Minibinder design against methylated-DNA--protein-cysteine methyltransferase

An arginine near the target's C terminus stands out at this site, offering a positive charge, hydrogen-bond donors and a long side chain to lean on. The target is methylated-DNA--protein-cysteine methyltransferase, a DNA repair protein, from Pseudomonadota.

Target sequence: MYARDHALIATPIGLIRVEGDEQTVLSLSIGAEGPPAEGTSGPVRNAVDQLAGYFAGTRTAFDLPLPVLRSSRGTVLRDALVAVRYGGALSYGELARQLGSSARAIGQLCARNPLPIIVPCHRVLGAGGILGHYCAGDGPITKQWLLEHERRHLAGA

Starting minibinder, 91 residues: NPGRMRLSDAVHDVMHYLIKKFASSPRKLQEAFAVEARVVKKYGRLRLKGVEFSEEELAEAFREAAREVGAEHLWPDFREAIREVFRRAAQ

Predicted starting complex, target first:
């Protein structure tokens, strides 16, 4: 059991709290509260640096140690979400077809994502490009911001 | 509409200008992000609808947000960025 560490940073979508330990980045919360914190563990400090690059528009992918998941379905979903390219998107149905699942199940797994942004569930959309639900931050407002942010920096990357 | 920009485009362009200006100042960049976050939250539904703002409307929104988050010392930088963004959009 490793000691918990956290950072709290200001971002364009509100305060983000990153939690981790000496080996992994464990969770990310959008719309957190509290005093500024930089973190002390390598994974948390690295996550802060990478998030700074992401919000500045200079980083398009994350390279961070994430938890080993006990569920094979959870691992497959997380890997598929990470594979959705920066500035791109898939529908819930498309992702469900790829994974032998249902759009409802994909939606529920996205809602339980402990690492939004890093694991890019914001890139999964409803039919016809409808934003749909987003359980992080200010819901659709946050999801749209992330999608627009990525699309605007994709041409300049 | 001449002299108006989609709120989402205007906010993006202002922040793009400031990210470059504050590239060597992590503290100023963090403060600028806090200002942006307040604008995004306060005007989030109008932003979703694609509402356009004039230069004056955007300046008021950013100035109020800067006041509310304690970053009013950055107002001159925001005002400069807003002026430049609207100047470029008019070309």
């Amino acid at each position: 059991m490793y000691a918990r560490d956290h950072a709290l940073i200001a971002t364009p979508i509100g305060l983000i709290r990153v939690e981790g330990d000496e080996q992994t980045v464990l969770s990310l919360s959008i719309g957190a509260e509290g005093p500024p914190a930089e973190g002390t563990s390598g994974p948390v400090r690295n996550a802060v640096d990478q998030l700074a690059g992401y919000f500045a528009g200079t980083r398009t992918a994350f390279d961070l140690p994430l938890p080993v998941l006990r569920s094979s379905r959870g691992t497959v979903l997380r890997d598929a979400l990470v594979a959705v390219r920066y500035g791109g998107a898939l529908s819930y149905g498309e992702l469900a077809r790829q994974l032998g699942s249902s759009a409802r199940a994909i939606g529920q797994l996205c809602a339980r994502n402990p690492l939004p942004i890093i694991v890019p569930c914001h890139r999964v959309l409803g039919a016809g490009g409808i934003l749909g639900h987003y359980c992080a931050g200010d819901g659709p407002i946050t999801k749209q911001w992330l999608l627009e942010h990525e699309r605007r920096h994709l041409a300049g990357a | 509409n001449p002299g108006r920009m989609r709120l989402s485009d205007a906010v993006h362009d202002v922040m793009h200008y400031l990210i470059k200006k504050f590239a060597s100042s992590p503290r100023k960049l963090q403060e600028a992000f806090a200002v942006e976050a307040r604008v995004v939250k306060k005007y989030g539904r109008l932003r979703l609808k694609g509402v356009e703002f004039s230069e004056e409307e955007l300046a008021e929104a950013f100035r109020e947000a800067a006041r509310e988050v304690g970053a009013e010392h950055l107002w001159p930088d925001f005002r400069e960025a807003i002026r430049e963004v609207f100047r470029r959009a008019a070309q």

The arginine is R152, and the binder's first helix meets it with S8, D9 and H12. The binder's second helix crosses the target's A10, T11 and P12 and continues to D138 and the helix bearing I141, Q144, W145 and E148. All structures and effects on binding described here come from computation, not from experiment. Each design is made from and compared with the parent sequence, meaning the best one so far.

1. S8N+F33Y+K41Y+R45K. In the parent sequence, S8 hydrogen-bonds to target R152, F33 rests on target T11, P12 and F55, K41 pairs with target D138, and R45 grazes target I141. Predicted affinity is far lower. The binder has no reliable placement, so new contacts cannot be read. Losing the salt bridge may contribute, but the four changes cannot be separated.

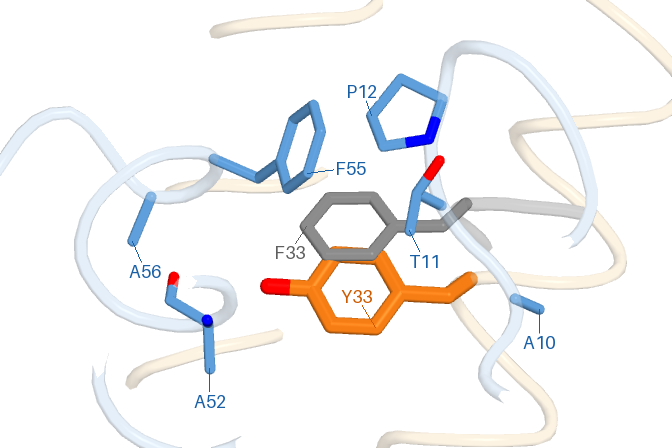
F33Y, with the old side chain in gray, the new one in orange, and target A10, T11, P12, A52, F55 and A56 in blue. Throughout, dashed lines are the polar contacts of just the one model drawn; only those that persist from model to model count as bonds in the text.

2. L48M. Binder L48, in the second helix, lies against target I141 and Q144. The design ranks far lower, and its position on the target is uncertain. Methionine is similarly hydrophobic, though more flexible, and the contacts do not explain so large a drop.

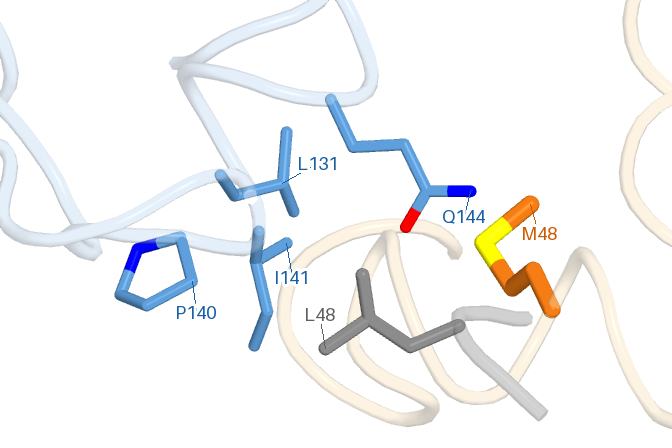
L48M, laid onto the earlier pose, beside target L131, P140, I141 and Q144.

3. D9Y+H16Y+Q30G+R47D. Binder D9 and R47 form salt bridges with target R152 and E148, respectively. Q30 hydrogen-bonds to the backbone of target A10, while H16 has no regular partner. Predicted binding is sharply reduced, and no dependable complex emerges. Plausible causes include removing both charge pairs, placing an acid near E148 and putting a flexible glycine in a helix.

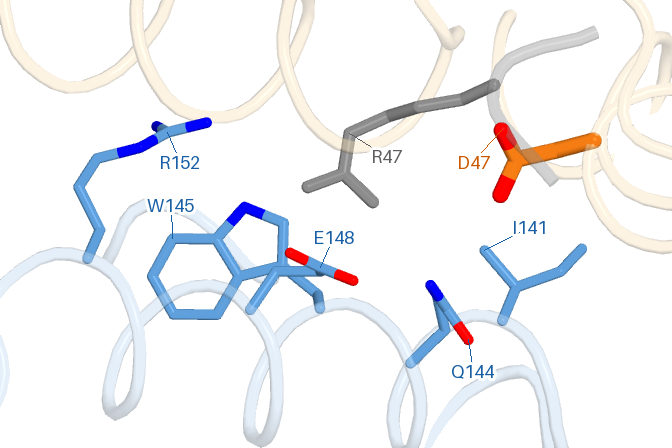
R47D with target I141, Q144, W145, E148 and R152.

4. S8V+F33M. The binder's serine hydrogen-bonds to target R152, and its phenylalanine covers target T11, P12 and F55. This pair is expected to hurt binding badly, and the binding mode is unresolved. Valine lacks the hydroxyl and methionine the flat ring, and either loss could matter.

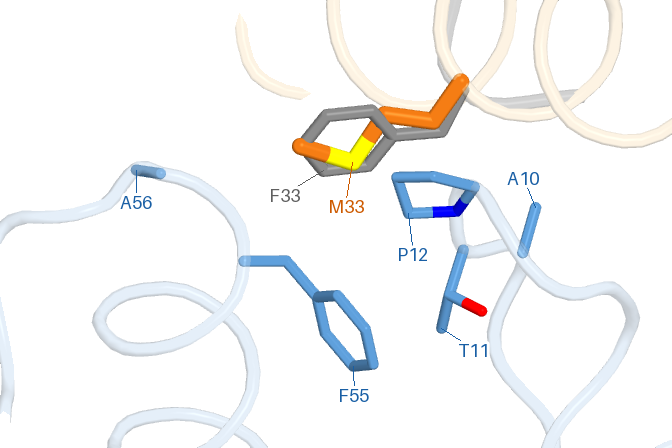
F33M with target A10, T11, P12, F55 and A56.

5. Q30R. Binder Q30, early in the second helix, leans on target A10 and hydrogen-bonds to its backbone. The design ranks much lower. Arginine only brushes A10, suggesting that a long, charged side chain suits this target strand less well than a neutral amide does.

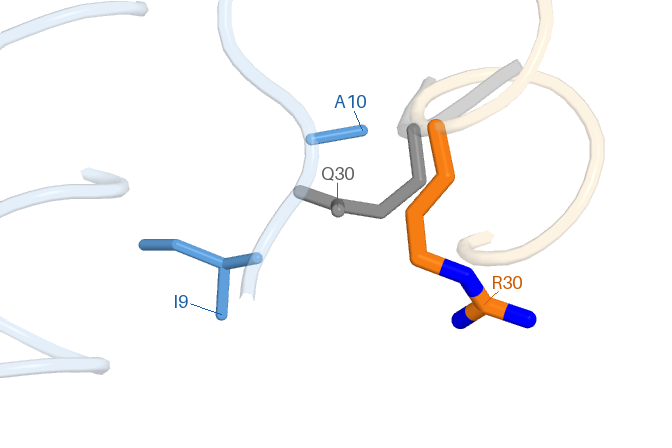
Q30R beside target I9 and A10.

6. F33W. The parent sequence is still the starting one, with F33 against target T11, P12 and F55. Predicted affinity is higher, and the change is carried forward. W33 keeps those contacts and also reaches target A10, A52 and A56, so the larger ring probably covers more of the nonpolar surface between strand, loop and helix. Elsewhere, binder R47 no longer sits near the like charge of target R152.

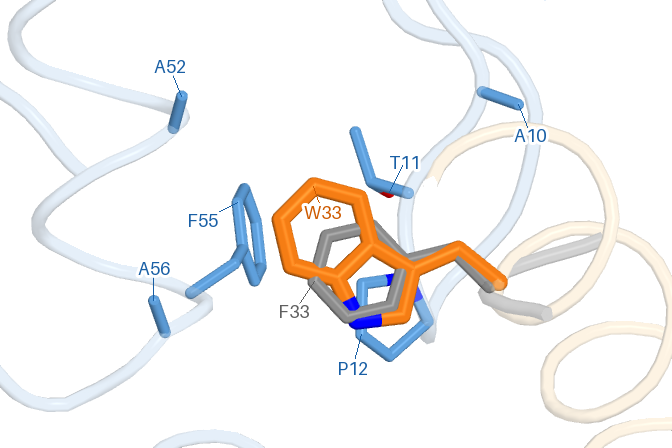
F33W among target A10, T11, P12, A52, F55 and A56.

7. L48V. In the new parent sequence, L48 touches target P140, I141 and Q144. Predicted binding is essentially unchanged, and leucine stays. The shorter valine reaches only Q144, and binder E36 loses its hydrogen bond to target W145. These lost contacts seem to add little in this background.

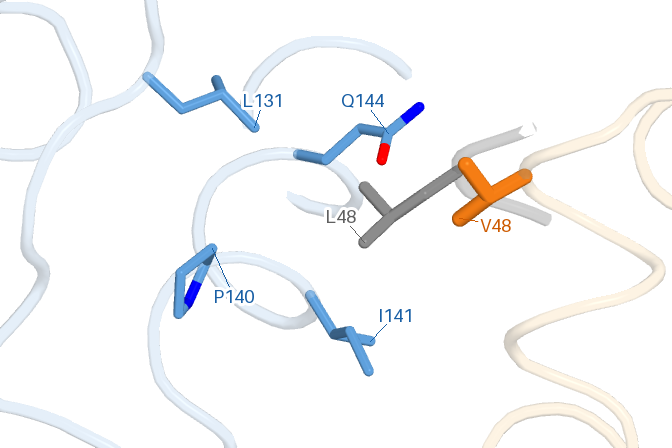
L48V near target L131, P140, I141 and Q144.

8. I19A. Binder I19, in the first helix, rests on target A56. The design ranks about level with the parent sequence, which is kept. Alanine makes no lasting contact, binder Q30 and W33 both let go of target A10, and binder A37 picks up target I13. Either the lost contacts are dispensable here or the new one offsets them.

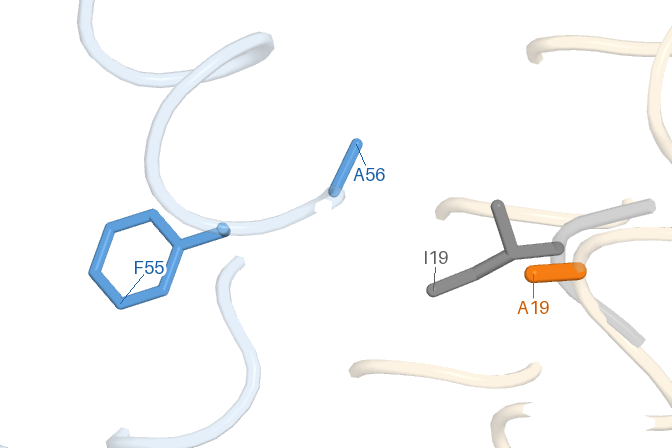
I19A beside target F55 and A56.

9. I19V+Q30A+E36K+R47F. Binder I19 touches target A56, and Q30 bonds to target A10. Binder E36 lies on target P12 and hydrogen-bonds to W145, while R47 rests on that tryptophan and pairs with target E148. Together the changes are expected to hurt binding greatly. No trustworthy arrangement is found, perhaps because polar links along the second helix are removed all at once.

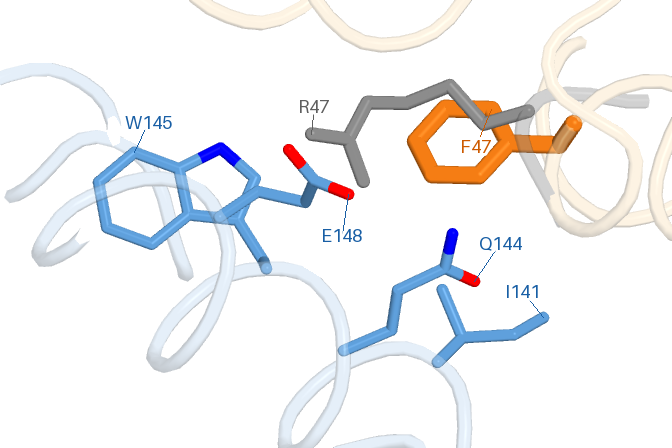
R47F with target I141, Q144, W145 and E148.

10. H12F+I19V. Both positions are in the binder's first helix, H12 against target R152 and I19 against target A56. Predicted binding is improved, and this becomes the parent sequence. F12 spans target R152 and H153, while V19 retains A56. The phenyl ring's broader contact is a likely source of the gain, although neither change is tested alone.

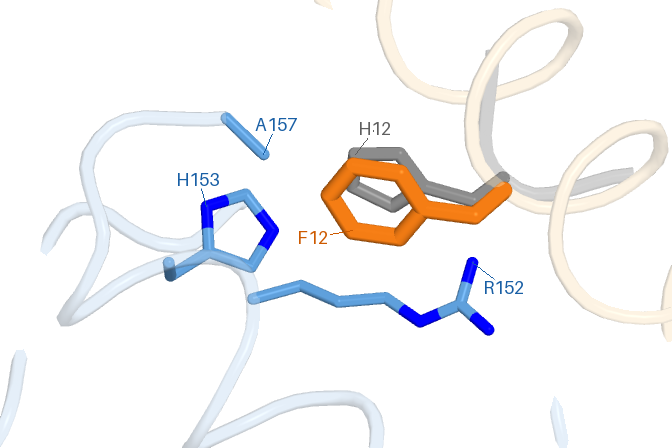
H12F beside target R152, H153 and A157.

11. Q30K+E36K+A37R+V40Q. Binder Q30 bonds to target A10, E36 and A37 sit against target P12, and E36 and V40 contact target W145. Predicted affinity is much lower. The binder shifts, with R37 forming a salt bridge to target D138, K30 losing A10, and K36 and Q40 only skimming the surface. Binder F12 leaves R152 and H153 for target P12, and S8 trades a hydrogen bond to R152 for one to target E148. Longer polar side chains may not fit where alanine and valine sat, and the new salt bridge apparently fails to compensate.

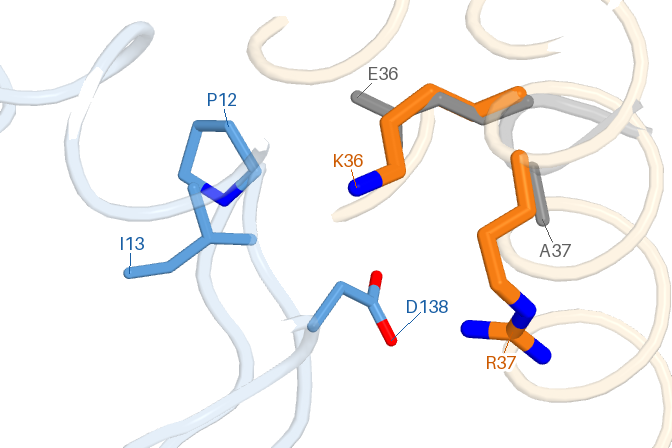
E36K+A37R near target P12, I13 and D138, with the old binder laid onto the new pose.

12. V19A+A37R+V40I+L48E. Binder V19 meets target A56, A37 meets P12, V40 meets W145, and L48 meets I141 and Q144. This design ranks far below the parent sequence and has no well-defined placement. Arginine may crowd the P12 loop, or glutamate may sit poorly beside nonpolar I141, but neither effect is isolated.

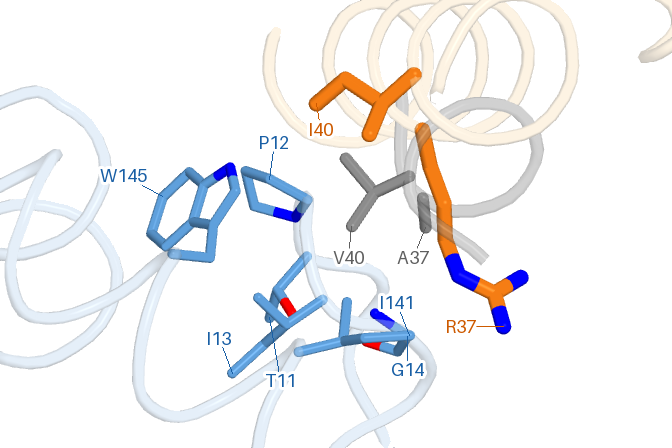
A37R+V40I with target T11, P12, I13, G14, I141 and W145.

13. D9S+A34L+L48M+R79E. Binder D9 pairs with target R152, A34 grazes target A10, and L48 lies on target I141 and Q144. R79, in the binder's fourth helix, has no consistent target partner. The combination is expected to help binding, and all four changes enter the parent sequence. S9 hydrogen-bonds to R152, L34 settles against A10, M48 covers target P140, I141 and Q144, and E79 stays out of contact. Added nonpolar packing may explain the gain, but no single change can be credited. L48M alone ranks far lower in design 2, so its effect seems to depend on the surrounding sequence.

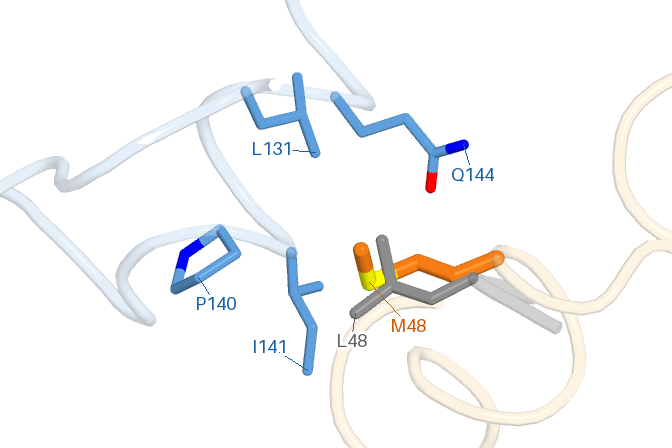
L48M with target L131, P140, I141 and Q144.

14. Q30V+A37V+G44F+R47Y. Binder Q30 bonds to target A10, A37 touches target P12, G44 just reaches target I141, and R47 engages target W145 and E148. Predicted binding is greatly reduced, with no clear docking geometry. The changes remove an amide and a charge while adding bulk at two small positions, and either could disturb the second helix's fit.

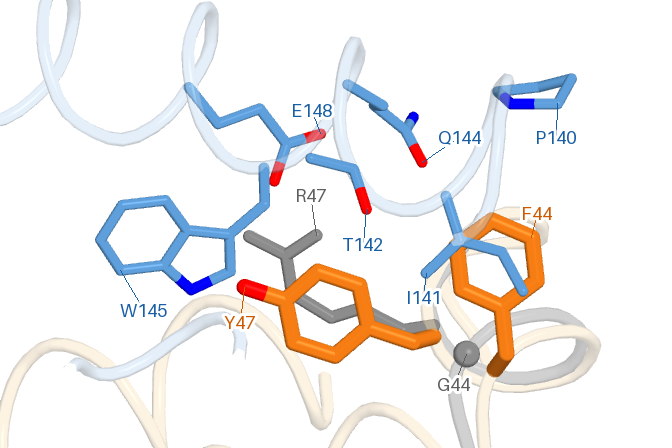
G44F+R47Y, laid onto the earlier pose, near target P140, I141, Q144, W145 and E148.

15. Q30E+L34K+K41V+R45M. Binder Q30 and L34 both contact target A10, K41 pairs with target D138, and R45 brushes target I141. Predicted affinity is far lower, so the parent sequence stands. The binder cannot be placed with certainty. Charges beside nonpolar A10 and the loss of a partner for D138 are both possible reasons.

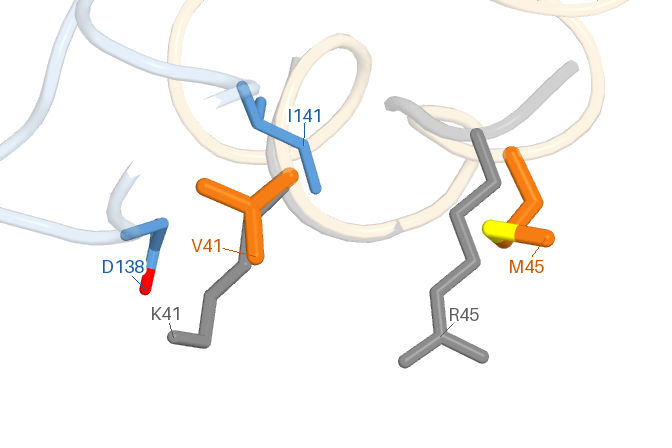
K41V+R45M, laid onto the earlier pose, beside target D138 and I141.

The best overall is design 13, which carries D9S+H12F+I19V+F33W+A34L+L48M+R79E relative to the start. It ranks far higher than the starting binder, and its interface is predicted with confidence.

Final sequence: NPGRMRLSSAVFDVMHYLVKKFASSPRKLQEAWLVEARVVKKYGRLRMKGVEFSEEELAEAFREAAREVGAEHLWPDFEEAIREVFRRAAQ

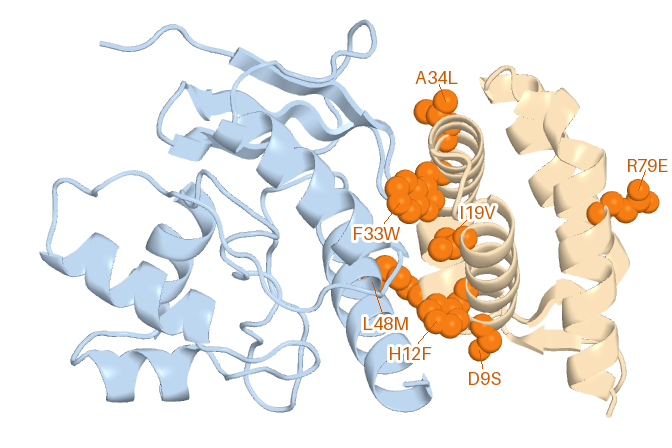
The final complex, with the target in pale blue, the binder in pale orange and side chains that differ from the start as orange spheres.

Against this target, the predictions favor broad nonpolar packing with a few well-placed polar groups. The clearest preference is tryptophan at binder position 33, spanning target A10 to P12 and A52, F55 and A56. Phenylalanine at 12, over target R152 and H153, and leucine at 34, on target A10, are also favored, though only as parts of combinations. Serine at 9 can serve as the polar partner for R152. Positions 19 and 48 accept smaller hydrophobic residues, while methionine at 48 appears to depend on context.

The predictions also favor keeping glutamine at binder position 30. Every design that replaces it ranks far lower, although only Q30R is isolated, and design 8 loses its hydrogen bond at no apparent cost. Combined changes give weaker support for keeping binder K41 and R47 opposite target D138 and E148, E36 and the small A37 against target P12, and V40 on target W145. The changes to avoid, by these predictions, are charge beside target A10, bulk at binder position 37, and removal of the positive partners for D138 and E148.